# Side-Chain Swaps in a Nanobody Against a GNAT Acetyltransferase

The target is an acetyltransferase (GNAT) family protein from Bacillaceae.

Target sequence: MYSYIALVSMKVVGVIGGAMKDGSTEIYVLYVDSLYRYLGIGSKLLAALTEQQVAEGAKEQWVSVQEGNQLGIPFYEARGFIYKQKNMTETETSERQVSLRYYRKNLIGVQYRAMLRRNGLN

Starting nanobody, numbered sequentially like the target: DVQLQASGGGSVQAGGSLRLSCVASQNISLFLSMGWYRQVPGSQRERVALIGGIVTLLAGSVEGRFTISRDNAKNSIYLQMNNLKPEDSAVYYCRAIGRGFYWGQGTQVTVSS

Predicted complex (target, then binder):
């Protein structure tokens, strides 16, 4: 399991975490402080996690995004993630939780295109 | 051609501290980013820390213990490693990204329990 944090002036402003098994990975969390979104931090965190997972043999990445997440869905779609399926769960209070499953493949190609656009931390 | 020279490795007991240095042969303000990777024999290199612009990245396993910093006047970056654990034992490599990708020679860090 790998995680990365992003800092500006010693302040933690973002985090990503994920795990992998048998060439497939799950991104459990990606958070960026709203005051720091203009710095490309989400992309930097995703690239760092992806690079490490590819080095460990990852072939695809998966993420679950809550339905109606107006920031997260466009972020993942812009980075080549594709909607796959909807999952529904119920809480102890019988409230339904709806998550959307997204994935992407060809992780080496994704790293290559990221390199061609711009390298490193913007 | 860019050369990176890493130093500051050594042996320390768990809980101890070390400071790694990486000196570049050119003005480091010209790089997009610099950072530290580490490798244990038989494993892939792991990204530990990056610094570029005002943003730094740290591996979660070293959060609160390691700090990356930059000194443009000395053409150097540093990795301050505190509260070291046996699992931090590895060869540490400096890396720079600019017109190309550049690696330094490794410096060994050994943490005994």
């Amino acid at each position: 399991m790998y995680s990365y944090i992003a800092l500006v002036s010693m302040k933690v402003v973002g985090v990503i975490g994920g795990a992998m098994k048998d060439g497939s990975t799950e991104i459990y969390v990606l958070y960026v402080d709203s005051l720091y979104r203009y710095l490309g931090i989400g992309s930097k965190l995703l690239a760092a996690l992806t690079e490490q997972q590819v080095a460990e043999g990852a072939k695809e990445q998966w993420v679950s995004v809550q339905e109606g997440n107006q920031l997260g869905i466009p972020f993942y779609e812009a980075r080549g993630f594709i909607y796959k399926q909807k999952n529904m769960t119920e809480t102890e209070t019988s409230e339904r939780q709806v998550s959307l499953r997204y994935y992407r493949k060809n992780l080496i190609g994704v790293q290559y295109r990221a390199m061609l656009r711009r390298n490193g931390l913007n | 051609d860019v050369q990176l020279q890493a130093s500051g490795g050594g042996s320390v007991q768990a809980g101890g501290s070390l400071r790694l240095s990486c000196v570049a042969s050119q003005n480091i303000s010209l790089f997009l980013s610099m950072g530290w990777y580490r490798q244990v024999p038989g494993s892939q290199r792991e990204r530990v820390a990056l610094i570029g612009g005002i943003v730094t990245l740290l591996a979660g396993s070293v959060e609160g213990r390691f700090t990356i910093s930059r000194d443009n006047a000395k053409n150097s970056i540093y990795l301050q490693m505190n509260n070291l654990k046996p699992e931090d034992s590895a060869v540490y490599y400096c890396r720079a990204i600019g017109r190309g990708f550049y690696w330094g020679q490794g410096t060994q860090v050994t943490v005994s329990s």

All structures and binding effects here are computer predictions, not measurements.

## Trial 1

Swapping the binder's isoleucine 54 to valine (CDR2) and phenylalanine 101 to leucine (CDR3) leaves predicted affinity about level. Val54 keeps the target's Leu39 but loses its Val8, and Leu101 only grazes the target's Met115. The binder's Val55 gains contact with target Lys44. The starting design remains the reference, the best design so far.

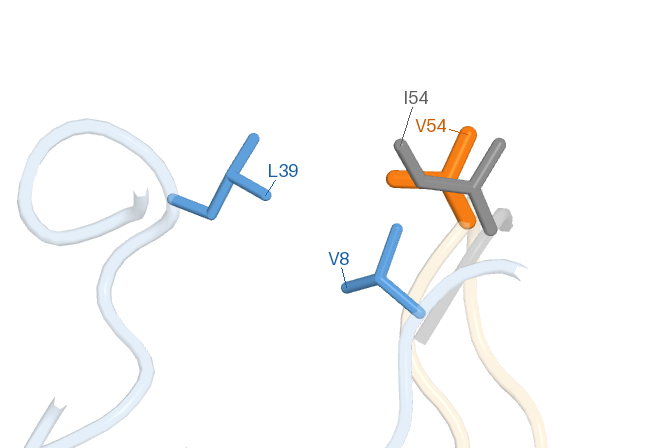
Isoleucine 54 to valine near target Val8 and Leu39, with the old side chain gray, the new one orange and target residues blue. Dashes in these pictures mark polar contacts in a single prediction; the text counts only contacts that most of the models share.

## Trial 2

With leucine 32 to lysine (CDR1) and threonine 56 to isoleucine (CDR2), predicted affinity rises sharply. Lys32 lies against the target's Asn119 and Gly120, where leucine only brushed Asn119. Ile56 keeps the backbone hydrogen bond to Leu7 in a target strand and adds packing against it, plausibly because isoleucine is larger and fully nonpolar. Either swap could be responsible, and both enter the reference.

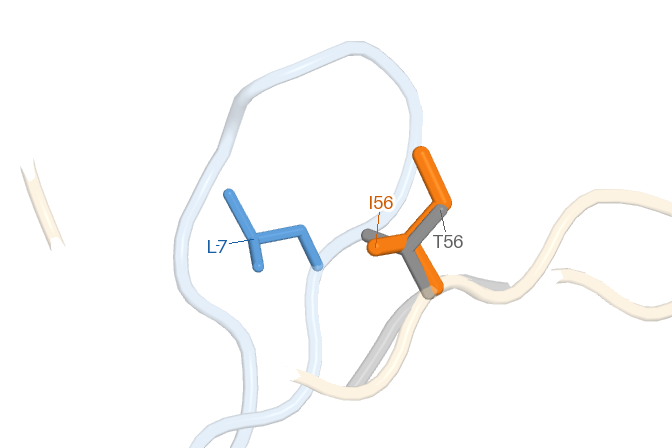
Threonine 56 to isoleucine beside target Leu7.

## Trial 3

Changing lysine 32 to threonine and isoleucine 56 to phenylalanine is computed to be strongly unfavorable. Thr32 touches the target's Leu121 instead of Asn119 and Gly120, and the binder's Ile54 loses target Val8. Phe56 retains both the bond and the packing with target Leu7, so the contacts reveal no fault in the ring. The reference stands.

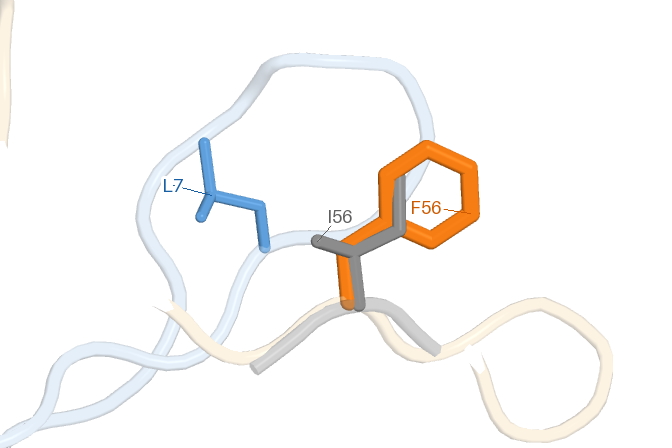
Isoleucine 56 to phenylalanine beside target Leu7.

## Trial 4

Serine 33 to valine (CDR1), glycine 52 to valine and leucine 57 to isoleucine (CDR2), and phenylalanine 101 to methionine give what is expected to be a weaker binder. Val52 reaches the target's Lys44, and Ile57 adds target Tyr4 to leucine's partners, Ala6, Lys44 and Leu45. However, Val33 lacks the hydroxyl to keep serine's hydrogen bond to the target's Gly120 backbone, and Met101 leaves target Met115. These losses may outweigh the gains, and nothing is kept.

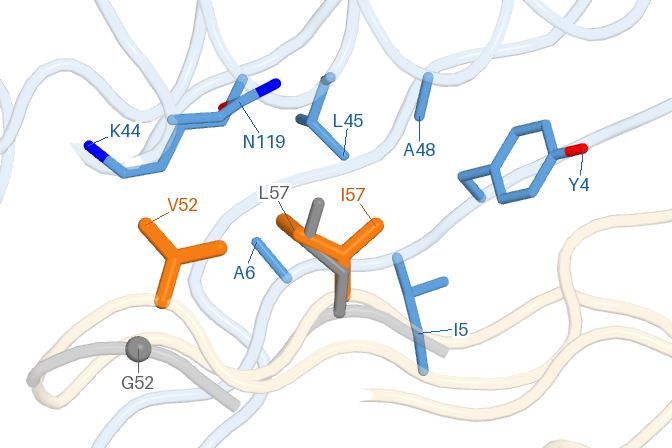
Leucine 57 to isoleucine and glycine 52 to valine, with target residues including Tyr4, Ala6, Lys44 and Leu45.

## Trial 5

Leucine 50 to phenylalanine, isoleucine 56 to proline, leucine 57 to phenylalanine and leucine 58 to phenylalanine, all in CDR2, make predicted affinity fall steeply. No reliable complex emerges. In the reference, the binder's Leu50 touches target Leu121, and its Ile56 and Leu58 pair backbones with target Leu7 and Ile5. Proline, lacking an amide hydrogen, could disrupt that pairing, and the rings could crowd it. All are discarded.

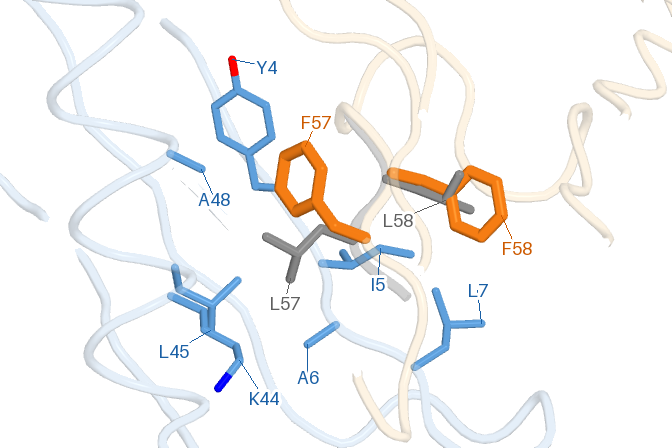
Leucines 57 and 58 to phenylalanine, overlaid on the reference pose near target Ile5, Ala6, Leu7 and Leu45.

## Trial 6

The CDR2 swaps valine 55 to isoleucine and leucine 58 to tryptophan are computed to be highly unfavorable. The binder can no longer be placed with confidence. Its Val55 normally rests on the target's Leu39 and Lys44, and its Leu58 on the target's Ile5 and Leu7. Both swaps add bulk, perhaps more than these sites allow, and the reference holds.

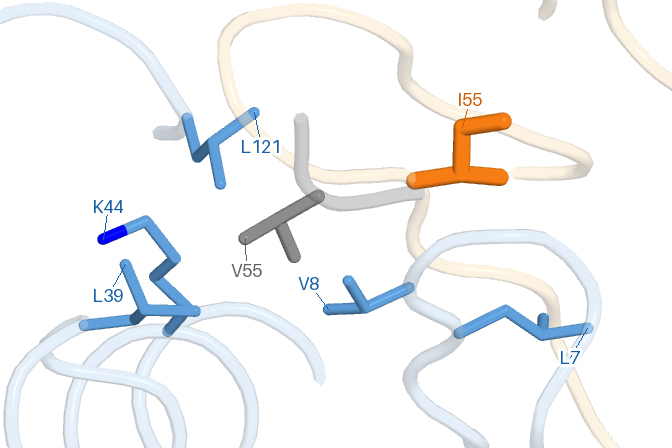
Valine 55 to isoleucine, overlaid on the reference pose near target Val8, Leu39 and Lys44.

## Trial 7

Predicted affinity falls with isoleucine 54 to leucine and isoleucine 56 to tyrosine. Tyr56 preserves the contacts with target Leu7, but Leu54 only skims the target's Leu7, Val8 and Ser9 and leaves its Leu39. The binder's framework Tyr37 also loses its hydrogen bond to target Glu51, suggesting a shifted fit. Neither swap is retained.

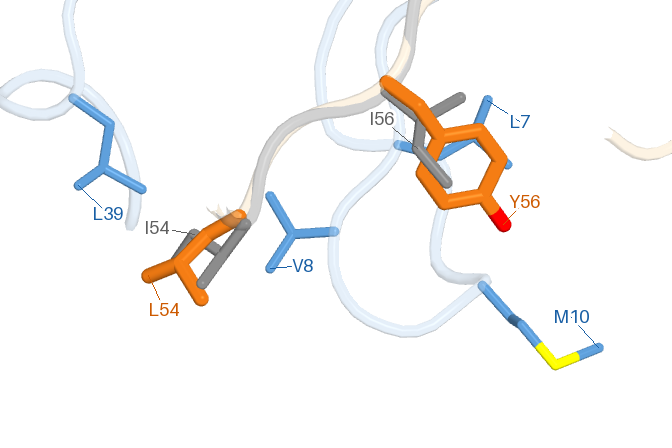
Isoleucine 56 to tyrosine and isoleucine 54 to leucine near target Leu7, Val8 and Leu39.

## Trial 8

The variant with lysine 32 to proline, isoleucine 54 to leucine, isoleucine 56 to threonine and phenylalanine 101 to tyrosine is expected to be a much weaker binder. Tyr101 still meets target Met115, but Pro32 has no lasting contact and Leu54 again sits loosely. Thr56 bonds to target Leu7 without packing against it. The losses probably accumulate, and the reference is unchanged.

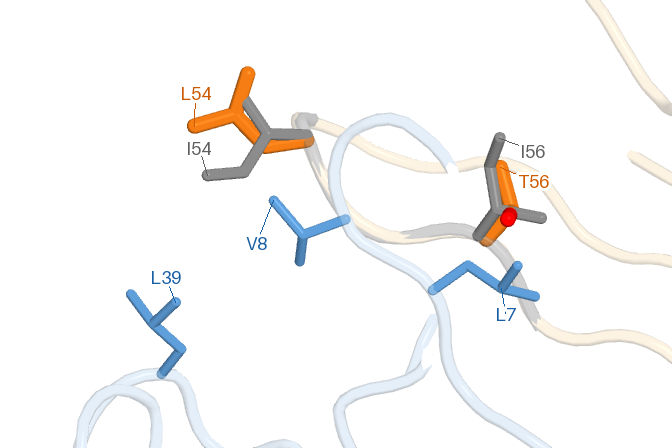
Isoleucine 56 to threonine and isoleucine 54 to leucine near target Leu7, Val8 and Leu39.

## Trial 9

Serine 33 to glycine, glycine 52 to leucine, isoleucine 56 to phenylalanine and leucine 57 to arginine are together computed to be very unfavorable. The binding mode becomes uncertain. Gly33 lacks the hydroxyl that bonded to target Gly120, while Arg57 would bring positive charge to a largely nonpolar site beside target Lys44. The cause cannot be isolated, and the set is dropped.

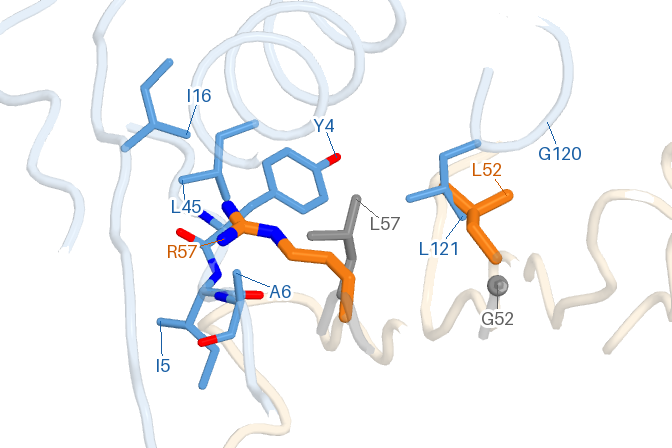
Leucine 57 to arginine and glycine 52 to leucine, overlaid on the reference pose near target Ala6, Leu45 and Leu121.

## Trial 10

After leucine 57 to tyrosine and phenylalanine 101 to tyrosine, predicted affinity falls a long way. No dependable pose remains. The binder's Tyr101 allowed one in trial 8, so suspicion rests on Tyr57, whose ring may not fit between the target's Ala6 and Leu45. The reference stays.

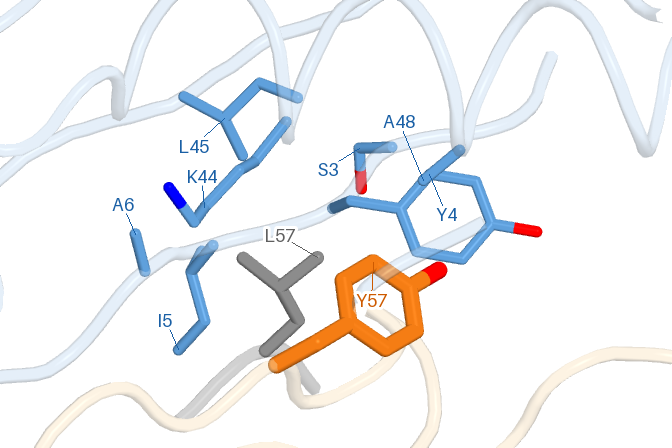
Leucine 57 to tyrosine, overlaid on the reference pose near target Tyr4, Ala6, Lys44 and Leu45.

## Trial 11

Lysine 32 to leucine, isoleucine 54 to threonine, isoleucine 97 to valine (CDR3) and phenylalanine 101 to valine yield what is expected to be a far weaker binder. Leu32 finds the target's Arg118, but polar Thr54 loses the packing against target Val8 and Leu39. The shorter Val97 and Val101 give up the target's Gly120, Asn122 and Met115. Lost packing is a likely cause, and none is adopted.

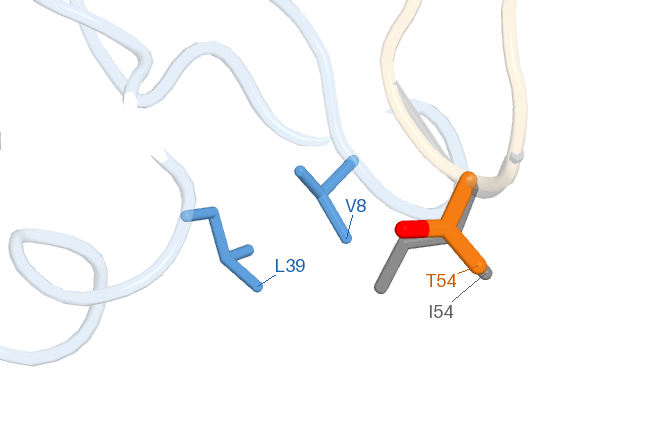
Isoleucine 54 to threonine near target Val8 and Leu39.

## Trial 12

The single swap glycine 52 to aspartate is computed to be favorable. Glycine only grazed the target's Leu121, whereas Asp52 lies against the target's helical Lys44 and forms a salt bridge with it. That charge pairing probably explains the gain, even though the binder's Lys32 now sits near the same positive residue. Asp52 joins the reference.

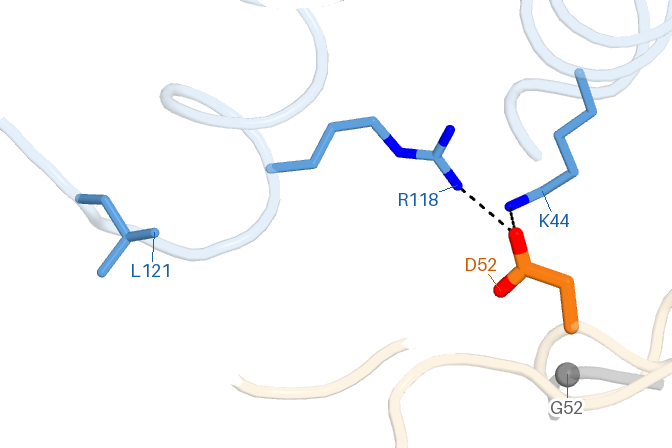
Glycine 52 to aspartate with target Lys44, Arg118 and Leu121.

## Trial 13

Pairing isoleucine 56 to leucine with leucine 57 to glutamate makes predicted affinity fall heavily. The complex is no longer convincingly modelled. Although target Lys44 is nearby, Glu57 would put a carboxylate against the target's nonpolar Ala6 and Leu45, probably at a high cost in lost hydration. Leu56 may contribute, and both are set aside.

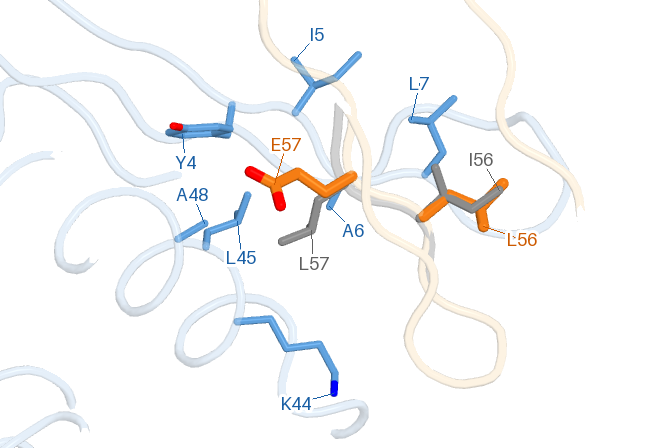
Leucine 57 to glutamate and isoleucine 56 to leucine, overlaid on the reference pose near target Ala6, Leu7, Lys44 and Leu45.

## Trial 14

Phenylalanine 101 to isoleucine is computed to be roughly neutral. Ile101 touches the target's Met115 as phenylalanine did, so this nonpolar contact apparently needs no aromatic ring. The reference keeps Phe101.

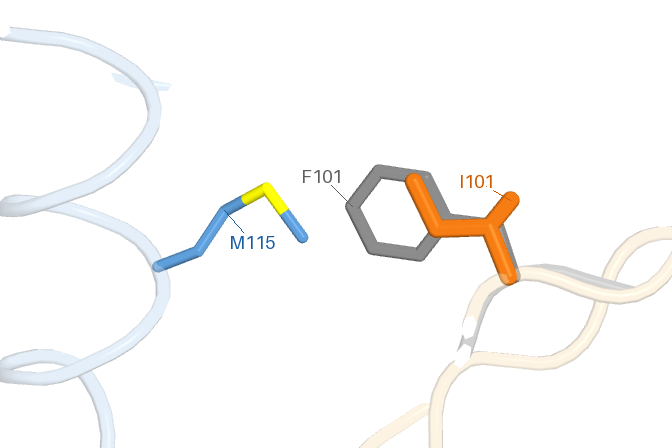
Phenylalanine 101 to isoleucine beside target Met115.

## Trial 15

With leucine 57 to glutamine and phenylalanine 101 to methionine, the design is expected to be a much weaker binder. It has no trustworthy pose, although the variant with Met101 in trial 4 had one. This points to Gln57 and suggests that even an uncharged polar group suits the target's Ala6 and Leu45 poorly. Neither swap survives.

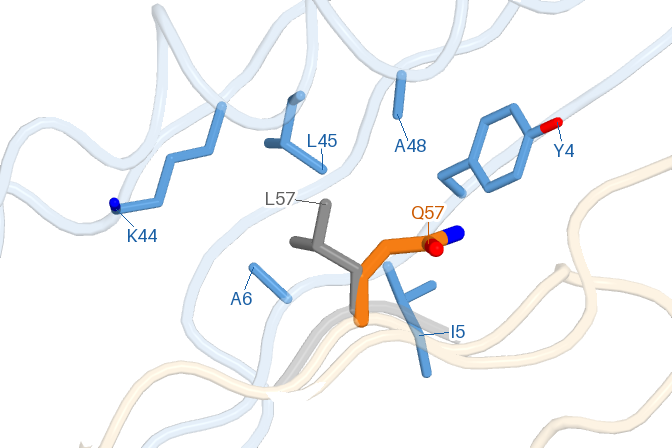
Leucine 57 to glutamine, overlaid on the reference pose near target Ala6, Lys44 and Leu45.

## Trial 16

Predicted affinity hardly moves with glycine 98 to lysine in CDR3. Glycine just brushed the target's Asn119, and Lys98 finds no stable partner, perhaps facing solvent. The binder's Lys32 loses its packing against target Arg118 at no evident cost. The reference retains Gly98.

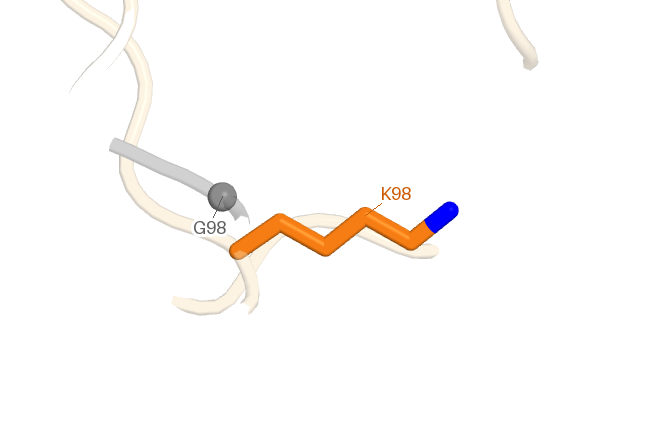
Glycine 98 to lysine, with no target residue close enough to draw.

## Trial 17

Serine 29 to arginine (CDR1), lysine 32 to leucine, aspartate 52 to glycine and isoleucine 56 to threonine are computed to be strongly unfavorable. Position 29 stays clear of the target, while the other swaps undo the earlier gains. Gly52 forfeits the salt bridge to target Lys44, Thr56 loses the packing against target Leu7, and Leu32 trades target Arg118 for Asn119. The reference is kept.

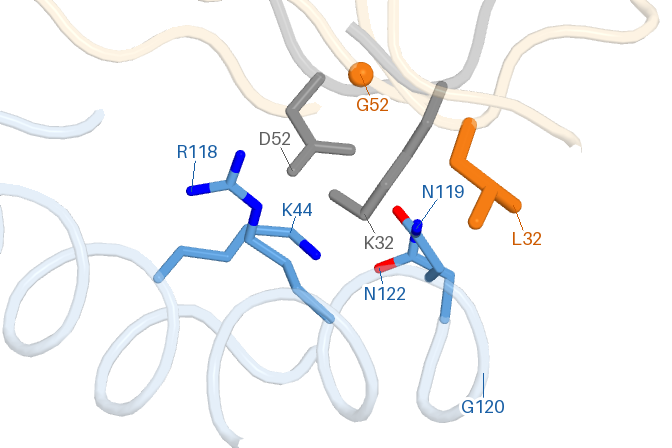
Lysine 32 to leucine and aspartate 52 to glycine near target Lys44, Arg118 and Asn119.

## Trial 18

Predicted affinity falls sharply on swapping isoleucine 56 to threonine and leucine 57 to glutamate. The binder's placement becomes unreliable. Earlier designs with Thr56 held a pose, whereas neither variant with Glu57 does, again implicating charge against the target's Ala6 and Leu45. Both swaps are left behind.

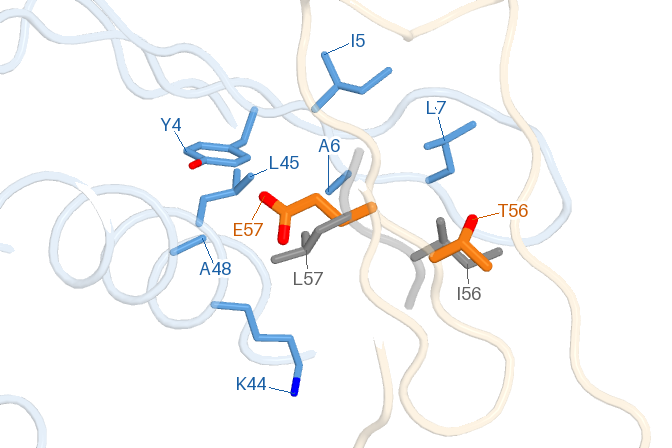
Leucine 57 to glutamate and isoleucine 56 to threonine, overlaid on the reference pose near target Ala6, Leu7, Lys44 and Leu45.

## Trial 19

Leucine 30 to asparagine (CDR1), isoleucine 54 to proline, leucine 57 to isoleucine and arginine 95 to asparagine (CDR3) give what is expected to be a stronger binder. Position 30 has no lasting contact before or after. Pro54 keeps target Leu39 but loses Val8, and Asn95 gives up a salt bridge to target Glu51. Ile57 again adds target Tyr4, to which the binder's Arg47 gains a backbone hydrogen bond.

Better packing or a stiffer CDR2 may outweigh the losses. No swap is isolated, however, and Ile57 also appeared in the unfavorable trial 4. All four enter the reference.

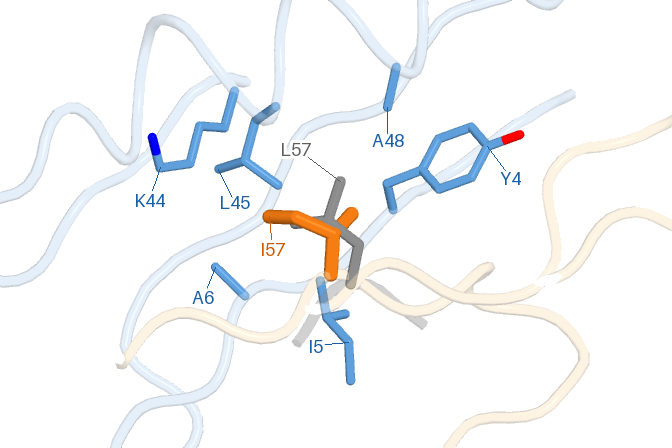
Leucine 57 to isoleucine with target residues including Tyr4, Ala6, Lys44 and Leu45.

## What the predictions favor

The trial 19 design is the best overall, with a confidently modelled interface and predicted affinity far above the start. It carries Asn30, Lys32, Asp52, Pro54, Ile56, Ile57 and Asn95.

Its sequence: DVQLQASGGGSVQAGGSLRLSCVASQNISNFKSMGWYRQVPGSQRERVALIDGPVIILAGSVEGRFTISRDNAKNSIYLQMNNLKPEDSAVYYCNAIGRGFYWGQGTQVTVSS

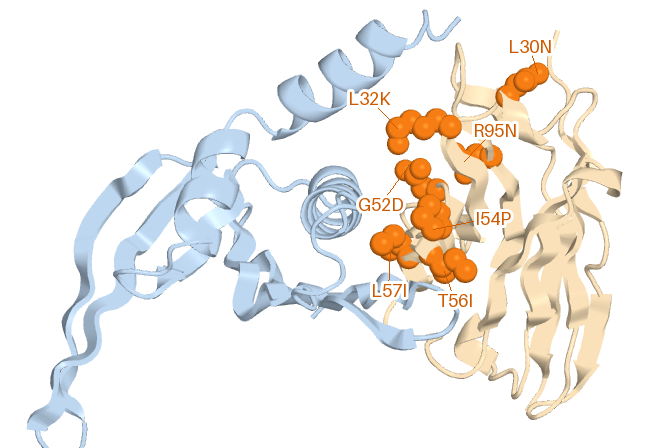
The whole final complex, with the target pale blue, the binder pale orange and side chains that differ from the start as orange spheres.

The predictions favor a binder that runs along the target's strand, with Ile56, Leu58 and Gly60 pairing backbones with target Leu7, Ile5 and Ser3. Medium-sized aliphatic side chains suit binder positions 55 to 58. Position 57 looks especially selective, with leucine or isoleucine fitting between the target's strand and helix.

Around this core, the predictions favor aspartate at binder position 52, facing target Lys44, and a nonpolar residue at 54 that reaches target Leu39. The binder's Tyr37 and Arg47 provide polar partners for target Glu51, while the salt bridge from position 95 appears dispensable. Lysine at binder position 32 accompanies every improved design, though it is never tested alone. Phenylalanine or isoleucine at 101 serves equally against target Met115.

The features to avoid are aromatic, polar or charged side chains at binder position 57 and, more tentatively, rings at 56 or 58 and the loss of Ser33. All were tested alongside other swaps, so these cautions remain inferences.